The starting design is a four-helix minibinder of 87 residues, and its target is eukaryotic translation initiation factor 2, subunit 1 alpha b, a protein that helps bring the initiator tRNA to the ribosome. The binder lays its first two helices across a helical face of the target, while the third stays at the edge and the fourth stands clear. Every structure and every binding effect described here is a computer prediction, not a measurement.

Target sequence: ELVDFQGTCEDKFTKSKTVYSILRHVAEVLEYTKDEQLESLFQRTAWVFDEKYKKPGYGAYDVFKQAVSDPSILDGLDLTEEERDVLIDNINRRLTPQAVKIRADIEVACYGYEGIDAVKDALRAGLNCSTEAMPIKINLIAPPRYVMTTTTLERTEGLSVLHQAMTAIKERIEEKRGVFNVQMEPKVVTDTDETELQRQLERLERENAEVDGDDDAEEMEAKTDE
Starting design: DELQQLLQIFRRLLRRNADDVNDRIFLKYIVRFIKFLLEEIEEEEEDDEEDEEEFEEFQEIFEEFEEYLENGDDDSEELIEILLDLI

Here is the predicted structure of the unmutated complex.
């Protein structure tokens, strides 16, 4: 089928490009400046695996990916100790699954007699959706605004867990006749977004520490290590 | 016609990635890749003689380009255009 064939070709091309990028960076670290040095590196690494598995141009990708978990797969290569160490380091940097941080911004308020106790109860219902793999943290930004975060290796499940937690919070606060609004739906955040959030939270913690009787948002964490 | 589909996909990929892939070593690497895919398509194809002649023609083109990469003095910036002109 044309769509299957095109997708397969593009995947293999992407694998080729990834292997090239890893080895090019290795050559840069080793200060290999001549084409002969770079080609020798390919001949001793990627092309060995491509030939071994009969996947010219892309076979080394799967081997490099396995090397993240089992570096000994590279022991048979004709490499100096320095070349091997640099190669393993670059493979790990490029192919190690990276945890992603997922963030949602919500508003939770209760203006009735139960007030802040109702809000705390609702937020705990959301925190109870945490798992060991997907710990949820809820931090106060400014009443009634809160930020929810989780860090996970599984992007789709992390998004689902935050949605589930938001639903639990909404149901609990609305039972108490409170208000729930979504300011930002769960999304994967970039390094820049994470840095800015971290600075904002640090600023708020300093401001709260200077205020008599402040509440510590860290007490809202559901996850306890046992 | 799987051969022409493969070649059109590669032309598109090379053009789309030209700034990243216009490197003698990378081109050697991906030419090995496309020659292998051509062999796989040939093995799965019908016994049509016209198809078989087209496969052999393009295999020779890629072999010629590989020799050009080994022996040629052209800048890396021109290599993708040379390959696209051949195919």

On helix 1 of the binder, Q5, L6 and I9 rest against the target's F5, L13 covers target F13, and R12 and D20 form salt bridges with target E10 and K17. On helix 2, I25 sits among target L38, E39 and F42, and Y29 reaches a pocket lined by target S16, V19, F42, W47 and G57. F33 and F36 lean on the loop around target K54 to Y58. Binder E70, on helix 3, lies near target E39, which carries the same charge. This design is the first current lead.

The first step pairs D20P, near the end of helix 1, with D23S, in the loop that follows. In the current lead, D20 holds target K17 through a salt bridge, and D23 hydrogen-bonds to target Y20 and pairs with the charge of target R24. The pair ranks worse, so the current lead stays. Neither P20 nor S23 keeps a lasting contact with the target. Serine cannot replace the charge facing R24, and proline often disturbs a helix; either could be the cause.

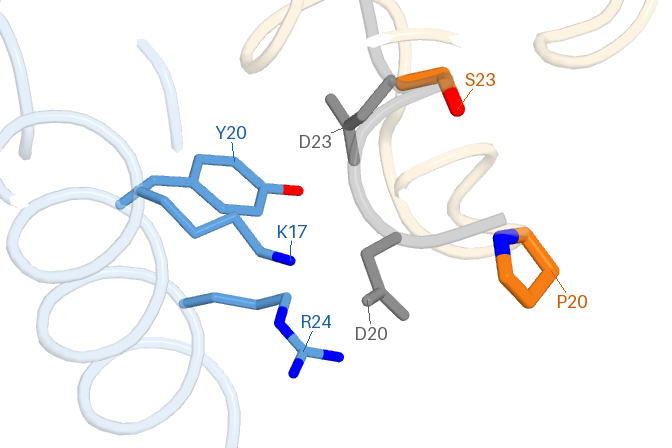
Swaps D20P and D23S, old side chains in gray and new ones in orange, beside target K17, Y20 and R24 in blue. Here and below, any dashes link polar atoms that lie close in one sampled model; the discussion ignores those that don't recur across predictions.

The next step joins R32E on helix 2 to E70I on helix 3. R32 lies against target W47, and E70 sits near the like-charged E39 of the target. Together the swaps rank far worse, and the current lead is kept. The model no longer settles on a trustworthy placement for the binder, so the new contacts cannot be read. One plausible factor is the reversed charge at position 32, since a positive side chain suits the face of an aromatic ring, but E70I cannot be excluded.

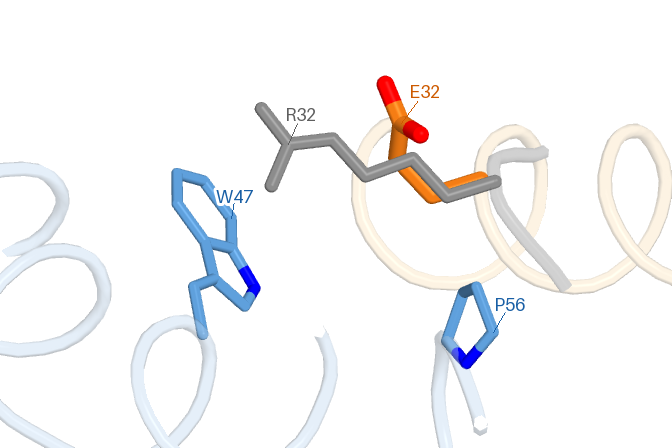
Swap R32E on binder helix 2, with target W47 and P56.

Two more helix 2 swaps follow, F26W and K28R. F26 nestles among target F13, S16, K17 and Y20, while K28 makes a salt bridge with target E39. This pair is predicted to bind more weakly, leaving the current lead in place. R28 preserves the salt bridge, but W26 touches only target F13 and Y20. The bulkier tryptophan may fit this crowded spot less well, though the two swaps are not separated.

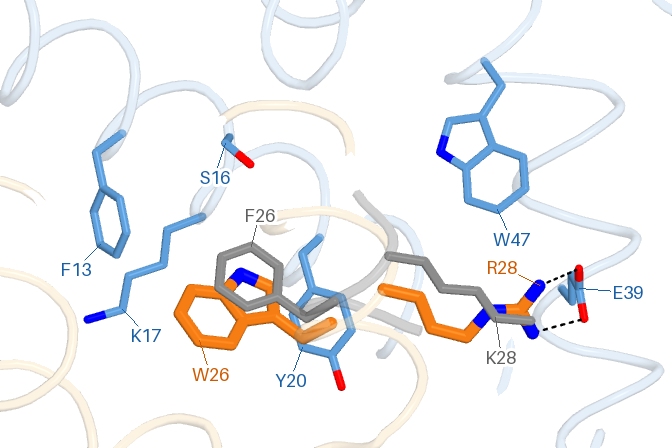
Swaps F26W and K28R, with target F13, S16, K17, Y20, E39 and W47.

Helix 1 takes the next pair, L6Y and F10Y. L6 rests on target F5, and F10 only grazes target F13. The step ranks worse and is not carried forward. Both tyrosines actually touch more of the target, Y6 reaching F5 and C9, and Y10 reaching C9 and F13. However, the salt bridge between binder R12 and target E10 disappears, and that loss may outweigh the added aromatic contact.

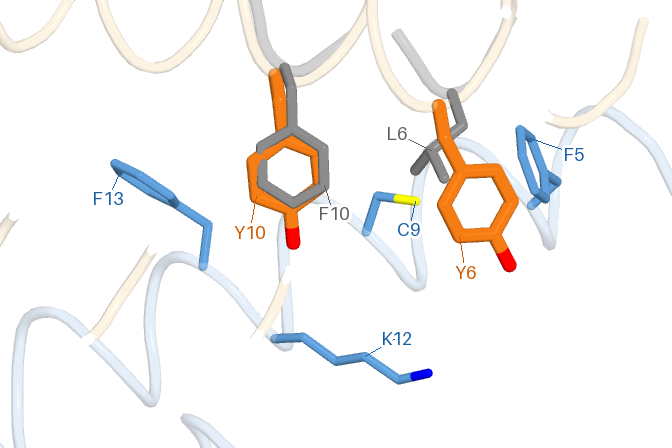
Swaps L6Y and F10Y, with target F5, C9, K12 and F13.

V21H, near the end of helix 1, is now combined with Y29E on helix 2. V21 rests on target K17; Y29 fills its pocket, with hydrogen bonds to target D50 and to the backbone of target G57. The combination is predicted to be deleterious, and the current lead does not change. H21 keeps only a hydrogen bond from its own backbone to target Y20. E29 still meets target F42 and W47, but now sits near the like-charged D50. The step does not show which swap does the harm.

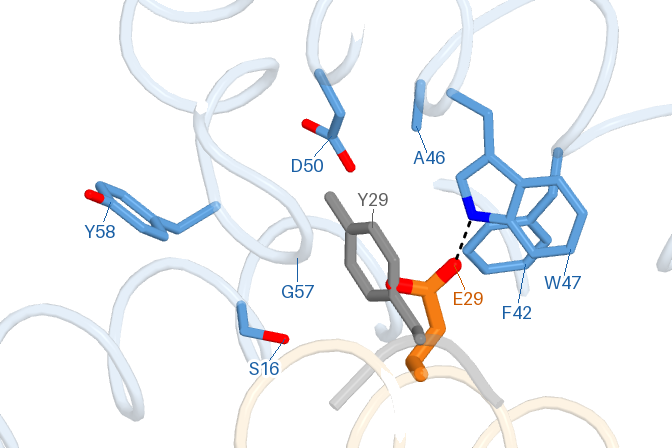
Swap Y29E on binder helix 2, with target S16, F42, A46, W47, D50, G57 and Y58.

F33L is tried alone. This helix 2 phenylalanine lies against target K12 and Y58. The swap ranks better and becomes the current lead. L33 keeps both neighbors and also reaches target F13, while helix 1 shifts its contacts slightly, with binder E2 now touching target F5. The likely reason is size: leucine is still greasy but smaller, and may fit more easily between K12 and the aromatic residues.

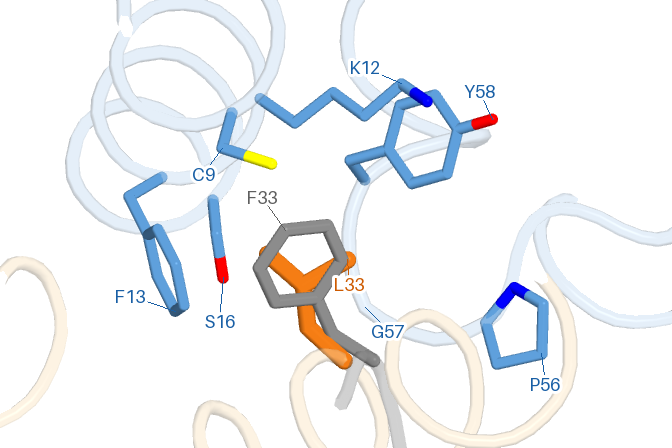
Swap F33L, with target C9, K12, F13, S16, P56, G57 and Y58.

On this new background, R24Y and F26L come together at the start of helix 2. R24 only brushes target D35, and F26 now leans mainly on target Y20. The outcome is about level with the current lead, which therefore stays. Y24 gains a hydrogen bond to target E39, and L26 rests on target K17 and Y20. Leucine is probably greasy enough to serve at position 26, although a gain from one swap could be hiding a loss from the other.

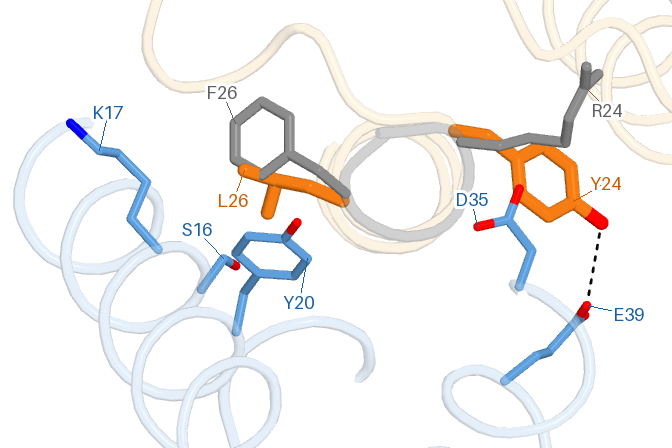
Swaps R24Y and F26L, with target S16, K17, Y20, D35 and E39.

R32V and L33H change neighboring residues on helix 2. In the current lead, R32 covers target W47, and L33 touches target K12, F13 and Y58. The pair ranks far worse and is dropped. V32 merely skims target P56, leaving W47 uncovered, while H33 holds K12 and Y58 but loses F13. Valine is short and uncharged, so it probably cannot stand in for arginine over the tryptophan; how much the more polar histidine adds is unclear.

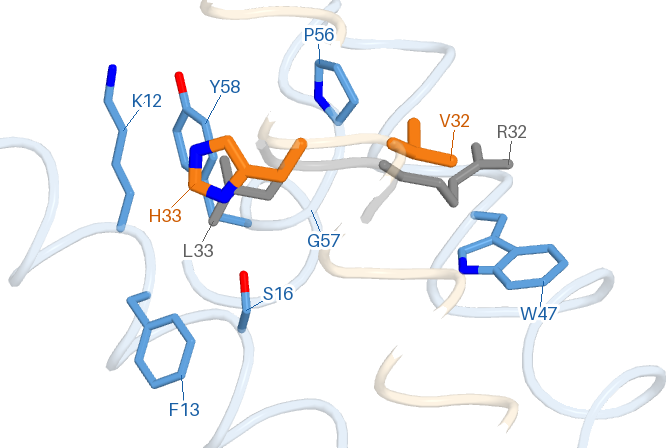
Swaps R32V and L33H, with target K12, F13, S16, W47, P56, G57 and Y58.

E2R and F10M both fall on helix 1. E2 lies against target F5, and F10 against target F13. Together they are predicted to bind more tightly, and the pair becomes the current lead. R2 stays on F5, M10 only skims target C9 and F13, and binder I9 settles against target F5, Q6 and C9. A positive side chain over an aromatic ring is generally favorable, which may help at position 2, but the gain belongs to the pair until the swaps are tested apart.

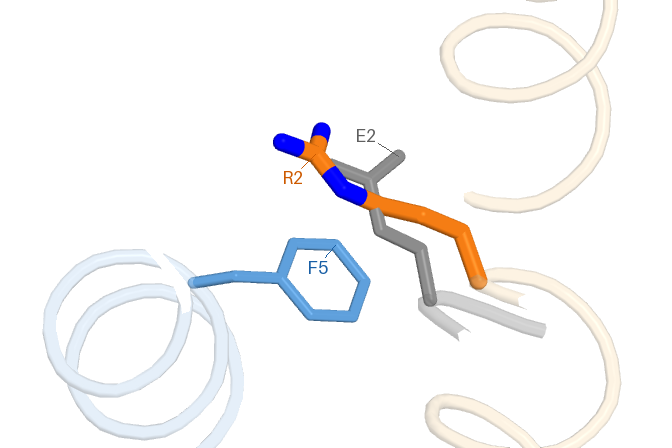
Swap E2R near the start of binder helix 1, with target F5.

I9T on helix 1 is joined by Y29E, seen earlier in another pairing. I9 touches target F5, Q6 and C9; Y29 fills the pocket from target S16 to G57 and hydrogen-bonds to D50. The result is predicted to be neutral, so the current lead holds. T9 only skims target Q6, C9 and E10, and E29 keeps F42 and W47, including a hydrogen bond to W47, while facing D50 with like charge. By contacts alone a loss would be expected, and the model does not show what makes up for it.

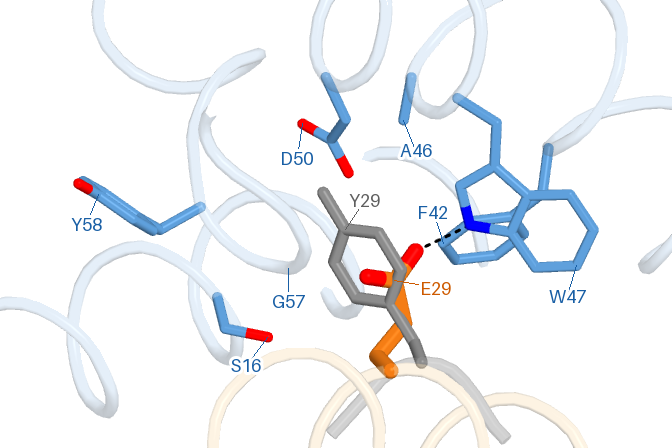
Swap Y29E, here made alongside I9T, with target S16, F42, A46, W47, D50, G57 and Y58.

I30M is another single swap, in the middle of helix 2, where I30 rests on target F13. It ranks worse, and the current lead remains. M30 touches the same phenylalanine, so the direct contact does not explain the drop. Around it, binder L14 comes away from F13, and V21 and F26 come away from target K17. Perhaps the longer, more flexible methionine fits less neatly than isoleucine.

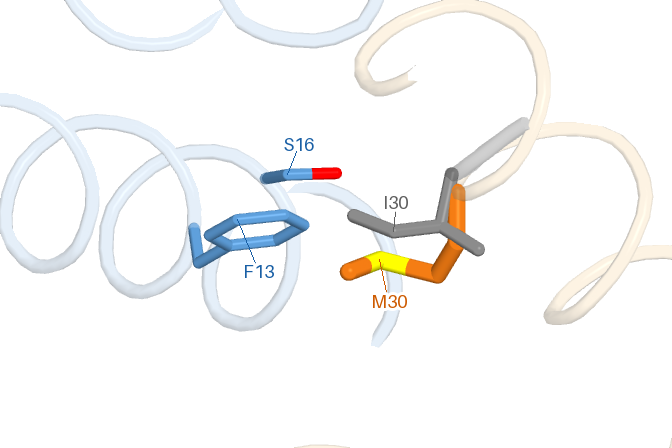
Swap I30M, with target F13 and S16.

Y29E returns, this time with N71R on helix 3. Y29 occupies the same pocket as before, and N71 makes no lasting contact with the target. The pair comes out about even with the current lead, which is retained. E29 again keeps target F42 and W47 and again sits near D50, while R71 stays clear of the target. The glutamate's hydrogen bond to W47 may offset part of what the tyrosine gave up.

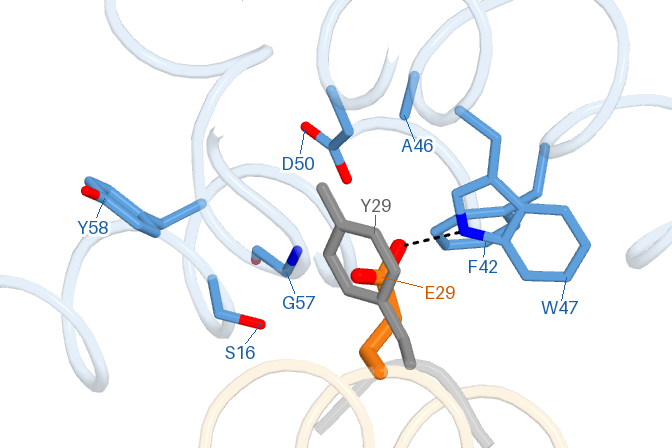
Swap Y29E, here made alongside N71R, with target S16, F42, A46, W47, D50, G57 and Y58.

A further pairing sets Y29E beside I87Q, at the very end of the chain. Y29 sits in its pocket as described, and I87 has no lasting contact with the target. This version ranks worse, and the current lead stands. E29 makes the same contacts as in the previous step, and Q87 touches nothing on the target. As Y29E has been neutral in two other pairings on this lead, suspicion falls on I87Q, perhaps because a greasy residue that supports the fold becomes polar.

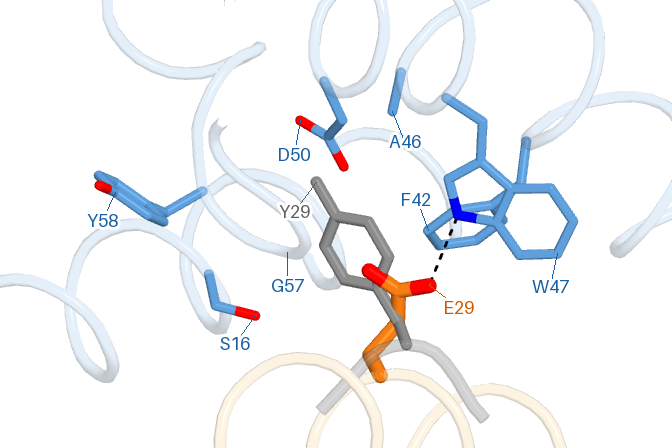
Swap Y29E, here made alongside I87Q, with target S16, F42, A46, W47, D50, G57 and Y58.

D20S revisits the end of helix 1, where D20 forms its salt bridge with target K17. On its own, the swap is predicted to be neutral, and the current lead is unchanged. S20 only grazes target K17 and Y20. The salt bridge therefore seems to add little in the model, possibly because such a pair is exposed to water.

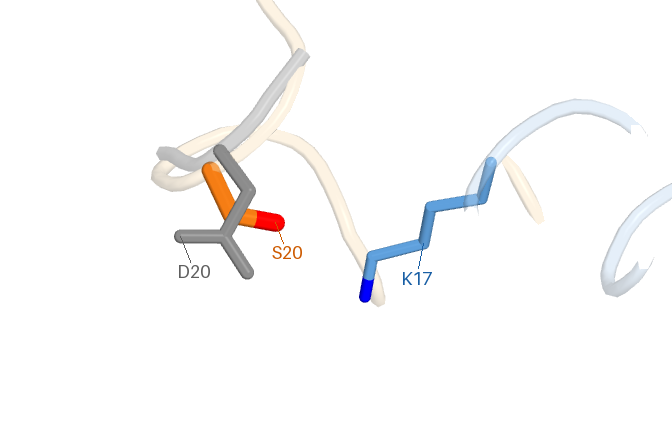
Swap D20S, with target K17.

I25M, at the start of helix 2, is combined with L84G on helix 4. I25 sits among target D35, L38, E39 and F42, whereas L84 makes no lasting contact with the target. The pair ranks far worse, and the current lead is kept. M25 holds L38, E39 and F42 and adds W47, so the contacts at position 25 give no obvious reason. Glycine removes a greasy side chain and loosens a helix, which makes L84G the likelier cause.

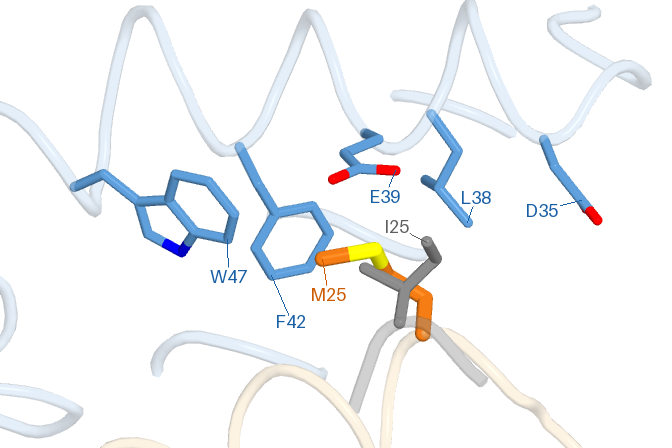
Swap I25M, here made alongside L84G, with target D35, L38, E39, F42 and W47.

I25M is then made without a partner, replacing the same isoleucine among target D35, L38, E39 and F42. It performs about the same as the current lead, which stays. M25 again touches L38, E39, F42 and W47. Two greasy side chains of similar size appear interchangeable here, and the large drop in the preceding step can be assigned, in the model, to the presence of L84G.

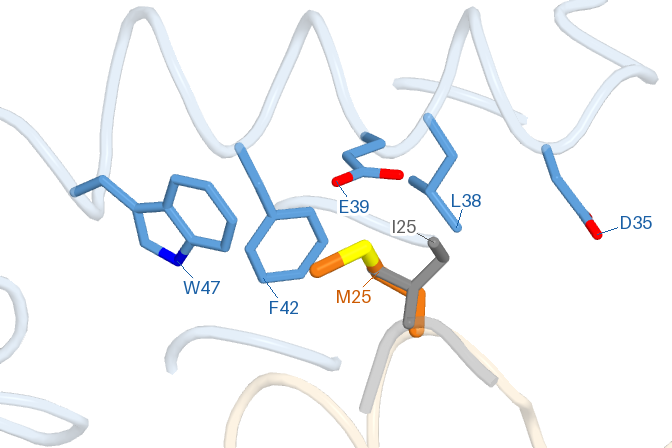
Swap I25M made alone, with target D35, L38, E39, F42 and W47.

The best design overall is the starting one with F33L, E2R and F10M, and it ranks far better than the start.

Final design: DRLQQLLQIMRRLLRRNADDVNDRIFLKYIVRLIKFLLEEIEEEEEDDEEDEEEFEEFQEIFEEFEEYLENGDDDSEELIEILLDLI

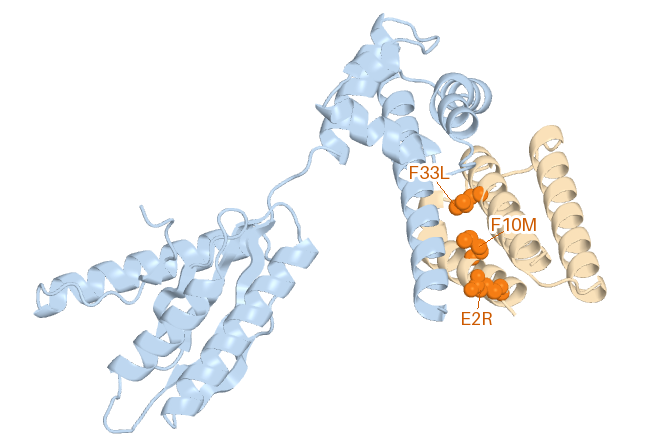
The whole final complex, target in pale blue and binder in pale orange, with the side chains that differ from the start as orange spheres.

What the predictions favor is a largely greasy surface across binder helices 1 and 2, with charges placed at its rim. Position 33 wants a compact greasy residue: leucine beats phenylalanine beside target K12 and Y58. Position 30 favors isoleucine over methionine against target F13. Position 25 accepts either of those two among target L38, E39 and F42, and position 26 appears to accept phenylalanine or leucine, while tryptophan was poor in a pair.

Position 32 is best left as arginine over target W47. Both replacements ranked far worse, though each had a partner. Arginine at position 2, against target F5, and methionine at position 10 are favored as a pair, while tyrosines at positions 6 and 10 together were not.

Some contacts matter less than they look. Position 29 tolerates glutamate in some pairings despite the lost pocket contacts, and position 20 tolerates serine, though proline there, paired with the loss of D23, did poorly. Keeping D23 opposite target R24 and a positive residue at 28 opposite target E39 is sensible chemistry, but neither has been tested alone. Finally, residues that never touch the target still count: glycine at position 84 is to be avoided, and a polar residue at 87 is doubtful.